Engineer: The target is an AIG2-like gamma-glutamyl cyclotransferase from Alphaproteobacteria.

Target sequence: MTSGSAGDKPERVWGFYYGGLINPKVMQQLGMAPAAQDVAMLPGYELQISPLMNLVRNDRQAAYGLLLLLTHDEIAHVYGQLKAKYYPYPVLARDREGRERAALCYLLPKLEPGQAEAQYVTNLLEPATALGFPGWYLDRIRSFLPR

Starting antibody Fv, with each chain numbered sequentially: VH: QVQLVQSGAEVKKPGASVKVSCKASGYTFTSYEMSWVRQAPGQGLEWMGVIWDDDLTLYAQKLQGRVTMTTDTSTSTAYMELRSLRSDDTAVYYCARAKDTIADVWGQGTTVTVSS VL: DIQMTQSPSSLSASVGDRVTITCRASEDISDDLSWYQQKPGKAPKLLIYAADNLQTGVPSRFSGSGSGTDFTLTISSLQPEDFATYYCQQNYVGNTFGQGTKLEIK

Computed backbone of the complex, before any changes:
């Protein structure tokens, strides 16, 4: 997979995104213009939505998302819109060809217990399906819908 | 039969806050976004922001820091709170159901008057 | 912010006239442009979305065209109920309304 082509412009950073930014319509509305992107998986992490979207360590699990090459300004804009304060953690993501890429992944350091809102889960399912995430992962996402 | 019903008119002093409610009925609340738009007397429409969910919002830059949009899915109700009110915040405030930010159903409007 | 400029600001026309209203974006917004109608004391009503798609229930005398930066709303044969204020709105990055075009009876 190609690295970004940002060498003659403001520095860009690879990030692994597993929430709202995987939706291209949301990305567009927020003014995000990634210089490169790829579908990726993150081994050793597990999706949690309780009630906010997060990943937690689980060496037997994986998460799916997008690698996006964004500027610091773009990243600050997105995370400045959120209620909760997410923090960057270094991760090794794996692209569709099995290549590893160092990226930042924004996580909540501690989850507050709570039920995911149906809209929040539904908003993730449509783009996750369109990106071709595995059926077991789509089932994981669905498991957060209220019964 | 899709309907958005907003809370009643408000009169406020400068420096106060106002919280307008918008109760939705006749559709699956969680399948749509909610946008907020205001209109000062004799003026055009001004987009205030959109809420996709309680964690993800986008506010007009002019209002960033003064506005908060929330929803309560158990009551199918959206809320918009505007803080540190000024006289130029006097307007009719509309909620609007949106998909991809295209607003196809509008509430009746809530008049907020800010005067000393 | 993407700025939207409508022309004209106001327009006088007669029943039966063909009316055009234009909207210009300060940068390329693809076809992410909607048109709304608003009558005094009423909420706006969606007419056209994605530049040229007629909203359900809107009379076929309304049409939209354009892409990129230049967009047009056309009313092919003006009716008495069409006298109102018209707004364009971009929904490409953020959201911005034009300043409005008031359509009045001549």
């Amino acid at each position: 997979m190609t690295s970004g082509s940002a060498g003659d412009k403001p520095e860009r950073v690879w990030g692994f995104y597993y929430g709202g930014l995987i939706n291209p319509k949301v990305m567009q509305q927020l003014g995000m213009a990634p210089a490169a992107q790829d579908v990726a998986m993150l081994p050793g992490y597990e999706l949690q939505i309780s009630p906010l979207m997060n990943l937690v360590r689980n060496d037997r699990q994986a998460a799916y998302g997008l690698l996006l090459l964004l500027t610091h300004d773009e990243i600050a804009h997105v995370y400045g819109q959120l209620k909760a304060k997410y923090y960057p953690y270094p991760v090794l993501a794996r692209d569709r060809e099995g290549r590893e890429r160092a990226a930042l992944c924004y996580l909540l350091p501690k989850l507050e217990p709570g039920q995911a809102e149906a809209q929040y889960v539904t908003n993730l399912l449509e783009p996750a399906t369109a990106l071709g995430f595995p059926g077991w992962y789509l089932d994981r996402i669905r498991s957060f819908l209220p019964r | 039969q899709v309907q958005l019903v907003q809370s009643g008119a408000e009169v406020k002093k400068p420096g106060a806050s106002v919280k307008v409610s918008c109760k939705a009925s006749g559709y699956t609340f969680t399948s749509y976004e909610m946008s907020w738009v205001r209109q000062a007397p004799g003026q055009g429409l001004e987009w205030m922001g959109v809420i996709w969910d309680d964690d993800l919002t986008l506010y007009a830059q002019k209002l960033q820091g003064r506005v908060t949009m929330t929803t309560d899915t158990s009551t199918s109700t959206a809320y918009m709170e505007l803080r540190s009110l000024r006289s130029d915040d006097t307007a009719v405030y509309y909620c609007a159901r949106a998909k991809d930010t295209i607003a196809d159903v509008w509430g009746q409007g809530t008049t907020v008057t800010v005067s000393s | 912010d993407i700025q939207m400029t409508q022309s004209p600001s106001s327009l006088s026309a007669s029943v039966g006239d063909r009316v055009t209203i234009t909207c210009r974006a300060s940068e390329d917004i693809s076809d992410d442009l909607s048109w709304y109608q608003q009558k005094p004391g009423k909420a706006p009503k969606l007419l056209i979305y994605a530049a040229d798609n007629l909203q359900t229930g809107v009379p076929s005398r309304f049409s939209g065209s354009g892409s990129g930066t230049d967009f047009t709303l056309t009313i092919s044969s003006l009716q008495p109920e069409d006298f109102a204020t018209y707004y364009c709105q971009q929904n490409y990055v953020g959201n911005t309304f034009g300043q409005g075009t008031k359509l009045e009876i001549k």

Analyst: All structures and binding effects here are computed, with none measured in a laboratory.

Engineer: What does heavy aspartate 100 to asparagine do in CDR-H3?

Analyst: Predicted affinity is essentially unchanged, so the starting design remains the running best. Both side chains rest against target Lys25, which suggests that a negative charge adds little here.

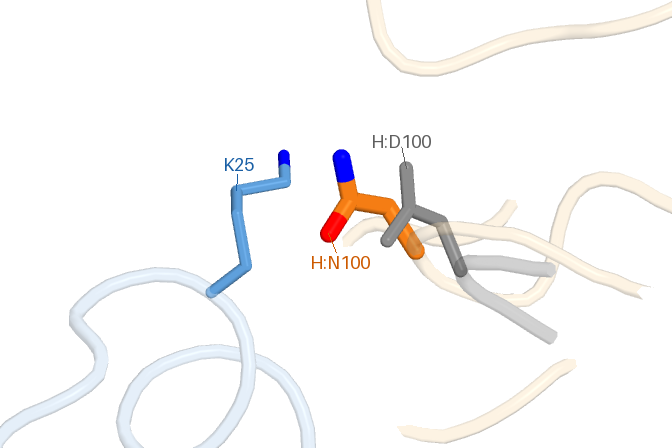
Heavy aspartate 100 to asparagine near target Lys25, with the old side chain gray, the new one orange and target residues blue. Dashes in these pictures mark polar contacts in a single prediction; some don't hold up in repeat predictions, and the text doesn't count them.

Engineer: And heavy aspartate 55 to asparagine, in CDR-H2?

Analyst: It is predicted to boost binding and becomes the running best. Aspartate lies against target Leu52 and Tyr120, hydrogen bonding to the latter. Asparagine gives up that bond, adds contact with target Leu82, and bonds to the backbone of target Lys83 and Ala84. A neutral amide that can donate hydrogen bonds probably suits these partly hydrophobic surroundings.

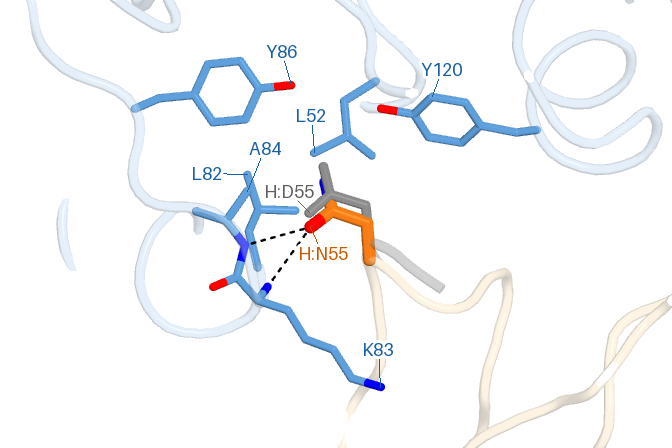
Heavy aspartate 55 to asparagine among target Leu52, Leu82, Lys83, Ala84 and Tyr120.

Engineer: How does heavy threonine 101 to leucine fare in CDR-H3?

Analyst: Predicted affinity decreases, so threonine stays. Leucine still touches target Gln29 but cannot make threonine's hydrogen bond to it. Heavy Asp100 gains a backbone bond there, yet heavy Tyr32 and Asp53 lose their bonds to target Gln119 and Asn123. The larger side chain may shift the whole fit.

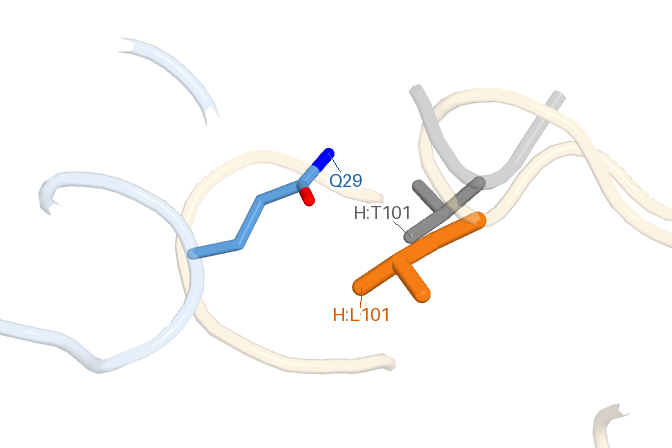
Heavy threonine 101 to leucine beside target Gln29.

Engineer: What about heavy aspartate 53 to isoleucine, in CDR-H2?

Analyst: That is predicted to diminish binding sharply and is dropped. Aspartate sits against target Tyr120 and hydrogen bonds to target Asn123. Isoleucine's side chain cannot make that bond, but the candidate has no reliable pose to confirm the cause.

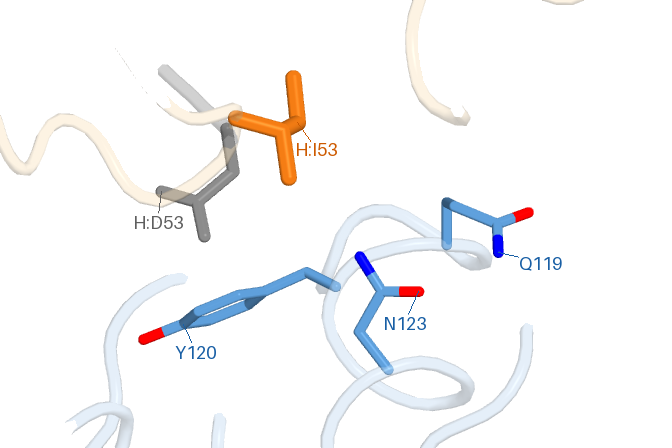
Heavy aspartate 53 to isoleucine near target Gln119, Tyr120 and Asn123.

Engineer: Suppose CDR-H2 takes heavy aspartate 54 to threonine and heavy leucine 56 to tyrosine.

Analyst: Predicted affinity decreases steeply, and neither is kept. In the running best, heavy Asp54 bonds through its backbone to target Lys83, while heavy Leu56 grazes target Leu21, Val26, Gln81 and Leu82. Tyrosine might crowd that space, but the pose is uncertain and the mutations cannot be separated.

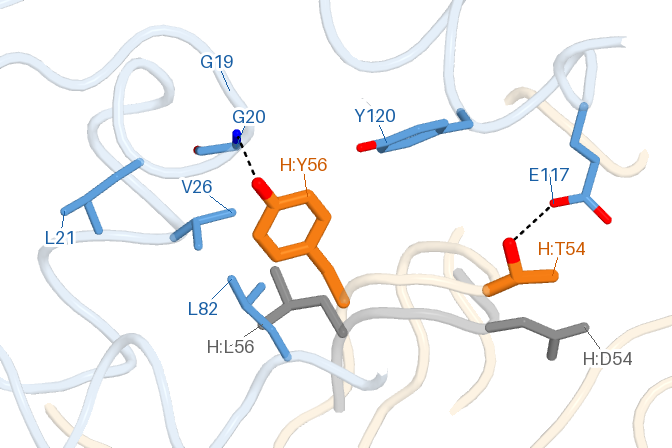
Heavy aspartate 54 to threonine and leucine 56 to tyrosine near target Leu21, Val26, Leu82 and Glu117.

Engineer: What comes of heavy tryptophan 52 to glutamine with light glycine 94 to phenylalanine?

Analyst: The pair is predicted to diminish binding greatly and is discarded. Heavy Trp52 in CDR-H2 covers target Val26 and Gln29, and light Gly94 in CDR-L3 bonds backbone to backbone with that same Gln29. No dependable pose emerges. Removing the broad ring or crowding the close backbone approach could each be responsible.

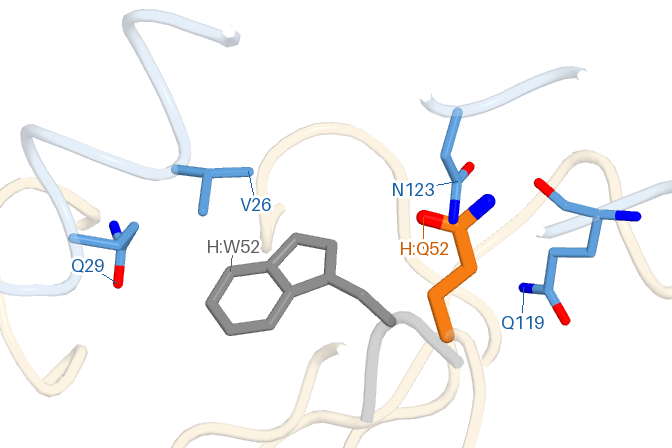
Heavy tryptophan 52 to glutamine, laid onto the earlier pose, near target Val26, Gln29, Gln119 and Asn123.

Engineer: And heavy threonine 57 to serine with light asparagine 91 to leucine?

Analyst: Predicted affinity increases, and both enter the running best. Heavy position 57 in CDR-H2 only brushes target Gln81 either way. Light position 91 in CDR-L3 retains its backbone hydrogen bond to target Gln29. These contacts do not explain the gain, and neither mutation can take sole credit.

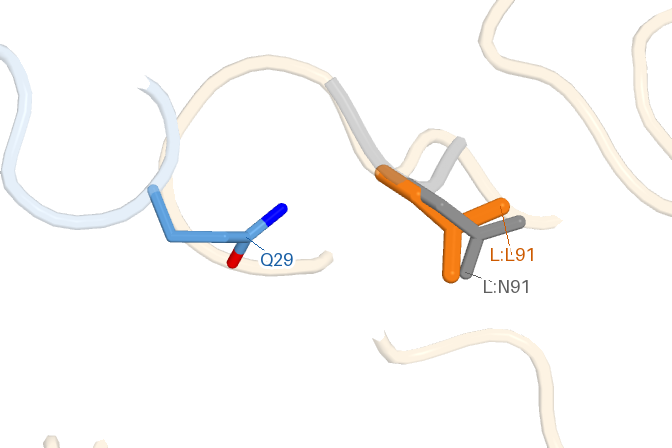
Light asparagine 91 to leucine beside target Gln29.

Engineer: What happens with heavy asparagine 55 to tryptophan?

Analyst: There is a large decrease in predicted affinity, so asparagine stays. Tryptophan still reaches target Leu52 and Tyr120, but the bonds to the backbone of target Lys83 and Ala84 disappear. Heavy positions 55 and 56 both lose their packing against target Leu82. The site seems to prefer something compact and polar.

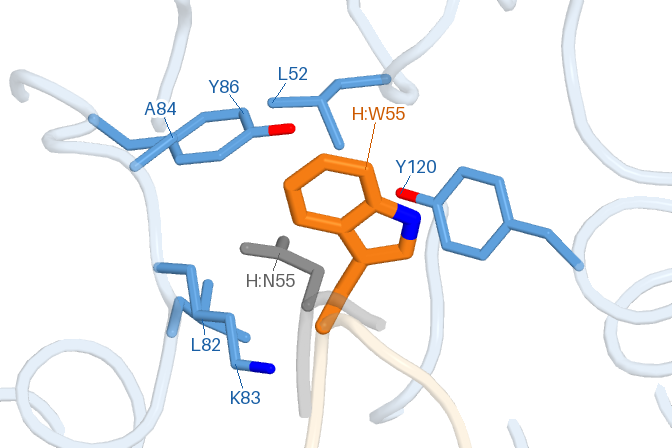
Heavy asparagine 55 to tryptophan among target Leu52, Leu82, Lys83, Ala84 and Tyr120.

Engineer: How about heavy phenylalanine 29 to valine, in CDR-H1?

Analyst: Predicted affinity holds about level, and the running best stands. Either residue hardly reaches target Gln119, so the ring probably contributes little directly.

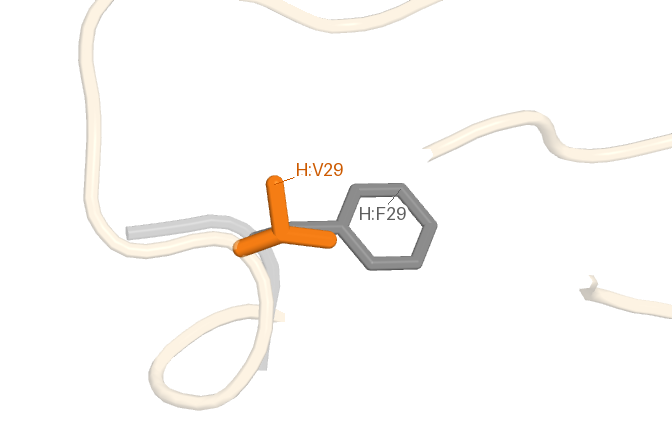
Heavy phenylalanine 29 to valine, with no target residue close enough to be drawn.

Engineer: What if heavy threonine 101 to leucine comes with light leucine 91 to isoleucine?

Analyst: Together they are predicted to diminish binding, and both are set aside. Light Ile91 preserves the backbone bond to target Gln29, while heavy Leu101 again forfeits threonine's bond to it. Since the heavy mutation also lowers predicted affinity alone, it is the likelier cause.

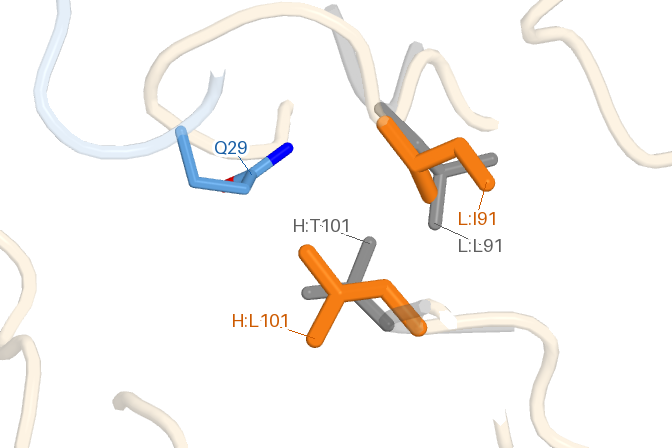
Heavy threonine 101 to leucine and light leucine 91 to isoleucine around target Gln29.

Engineer: And heavy leucine 58 to phenylalanine with heavy aspartate 100 to alanine?

Analyst: Predicted affinity decreases markedly, so neither carries forward. Heavy Leu58 in CDR-H2 nestles against target Gln29 and Leu30, and heavy Asp100 against target Lys25. A rigid ring may fit poorly, or alanine may be too short. With no trustworthy pose, both remain guesses.

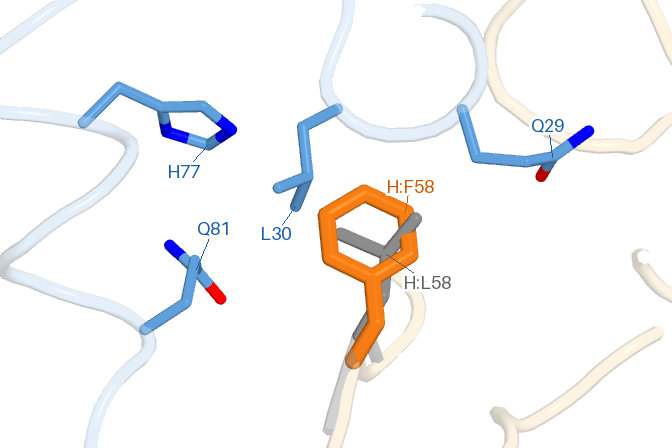
Heavy leucine 58 to phenylalanine, laid onto the earlier pose, near target Gln29, Leu30, His77 and Gln81.

Engineer: In CDR-H1, what do heavy phenylalanine 29 to tyrosine and heavy tyrosine 32 to histidine do?

Analyst: They are predicted to boost binding, making this candidate the running best. Heavy Tyr29 still only skims target Gln119, and heavy His32 maintains the backbone bond to it, while heavy Trp52 loses its own. The contacts offer no clear reason for the gain or for crediting either mutation.

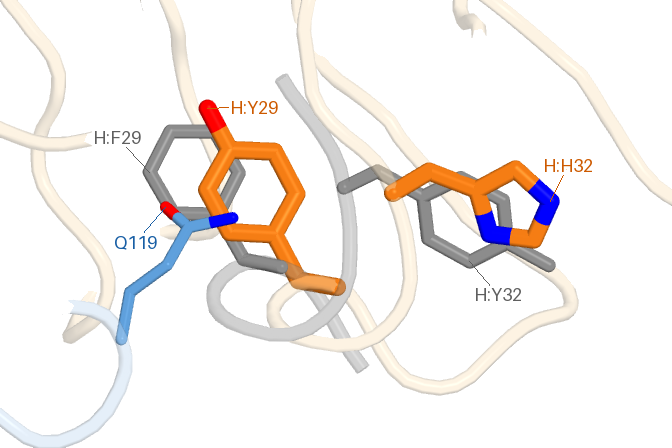
Heavy phenylalanine 29 to tyrosine and tyrosine 32 to histidine near target Gln119.

Engineer: What about heavy aspartate 100 to asparagine with heavy isoleucine 102 to valine, in CDR-H3?

Analyst: Predicted affinity barely moves, and the running best is retained. Asparagine draws back from target Lys25, heavy position 102 has no consistent target contact either way, and heavy Thr30 gains a backbone bond to target Gln119. The charge at heavy position 100 again looks dispensable.

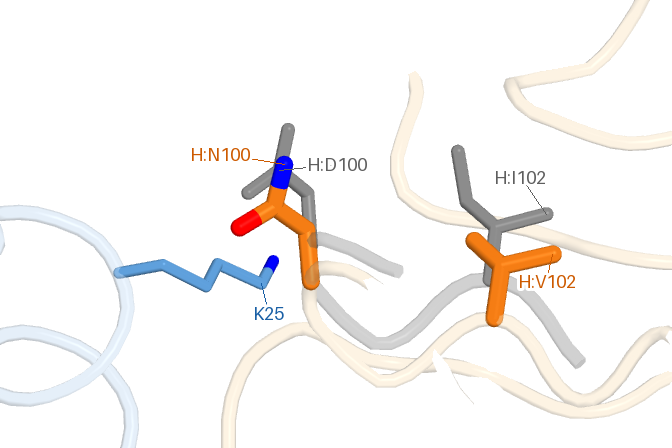
Heavy aspartate 100 to asparagine and isoleucine 102 to valine, with target Lys25.

Engineer: How do heavy asparagine 55 to leucine and heavy serine 57 to histidine fare?

Analyst: This candidate is predicted to diminish binding substantially and is not kept. Leucine adds contact with target Leu52 alongside Tyr120, and histidine, like serine, just grazes target Gln81. A preference for a small polar residue at heavy position 55 would fit. However, asparagine's earlier hydrogen bonds are absent from the running best's model, and histidine may contribute.

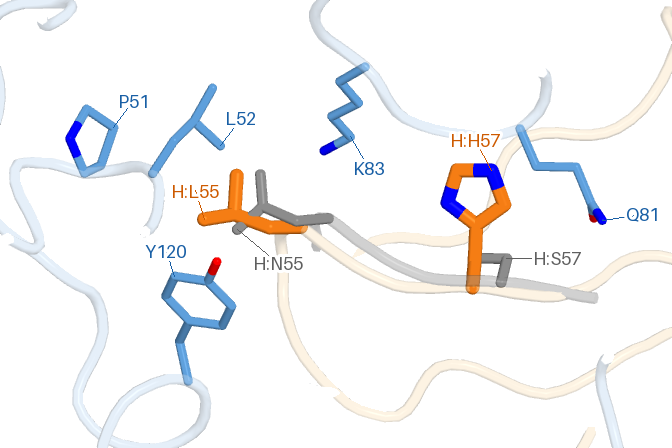
Heavy asparagine 55 to leucine and serine 57 to histidine near target Leu52, Gln81, Lys83 and Tyr120.

Engineer: And heavy threonine 30 to tyrosine with heavy leucine 56 to isoleucine?

Analyst: Predicted affinity decreases heavily, so both are rejected. In CDR-H1, tyrosine keeps threonine's contacts with target Ala118 and Gln119 and adds Thr122. Isoleucine presses against target Gly20 and Leu21, whereas leucine lightly touches target Val26 and Leu82. Added contact evidently need not mean a better fit, though the cause is unresolved.

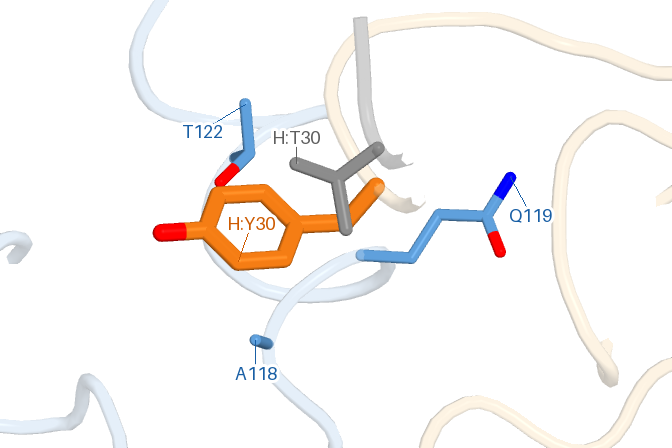
Heavy threonine 30 to tyrosine near target Ala118, Gln119 and Thr122.

Engineer: What does heavy aspartate 54 to proline do?

Analyst: Predicted affinity stays about the same, so aspartate remains. Proline keeps the backbone bond to target Lys83, removes a negative charge near target Glu117, and lies against target Glu117, Gln119 and Tyr120. Heavy Thr30 and framework Thr73 gain hydrogen bonds while heavy His32 and Asp53 lose theirs, so the changes may cancel.

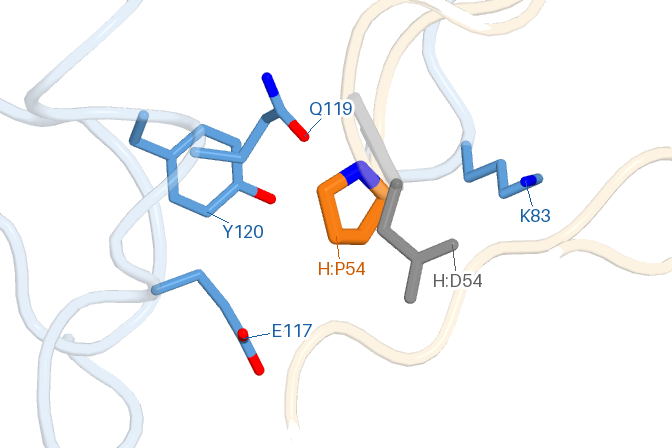
Heavy aspartate 54 to proline among target Lys83, Glu117, Gln119 and Tyr120.

Engineer: Which design is best overall?

Analyst: It combines heavy Tyr29, His32, Asn55 and Ser57 with light Leu91. Its predicted affinity is far above the starting design's, and its interface is modelled confidently.

Final sequence: VH: QVQLVQSGAEVKKPGASVKVSCKASGYTYTSHEMSWVRQAPGQGLEWMGVIWDDNLSLYAQKLQGRVTMTTDTSTSTAYMELRSLRSDDTAVYYCARAKDTIADVWGQGTTVTVSS VL: DIQMTQSPSSLSASVGDRVTITCRASEDISDDLSWYQQKPGKAPKLLIYAADNLQTGVPSRFSGSGSGTDFTLTISSLQPEDFATYYCQQLYVGNTFGQGTKLEIK

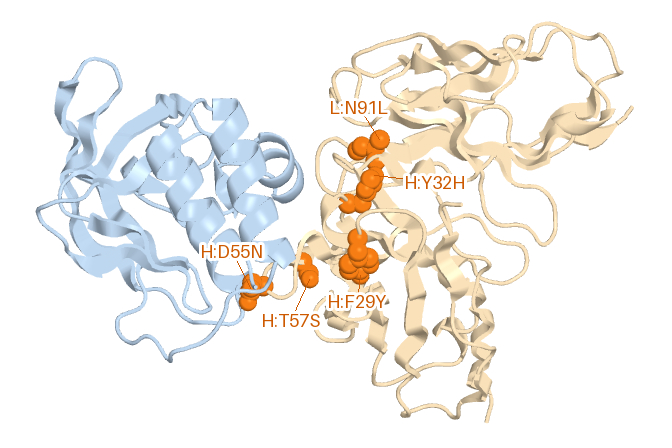
The final complex, with the target pale blue, the binder pale orange and side chains that differ from the start as orange spheres.

Engineer: What does this target want from a binder?

Analyst: The predictions favor enclosing target Gln29 with aromatic heavy Trp52, aliphatic heavy Leu58, small polar heavy Thr101, and backbone bonds from light Leu91 and Gly94. Around target Gln119, Tyr120 and Asn123, they favor compact polar residues: heavy Thr30, Asp53 and especially neutral Asn55. Two salt bridges complete the modelled interface, heavy Lys99 with target Glu126 and light Asp32 with target Lys25. Negative charge appears optional at heavy positions 54 and 100.

The predictions argue against isoleucine at heavy 53, tryptophan at heavy 55 and leucine at heavy 101. Replacing heavy Trp52 or Leu56, or adding rings at heavy 30, heavy 58 or light 94, also looks risky, though that evidence comes only from paired mutations.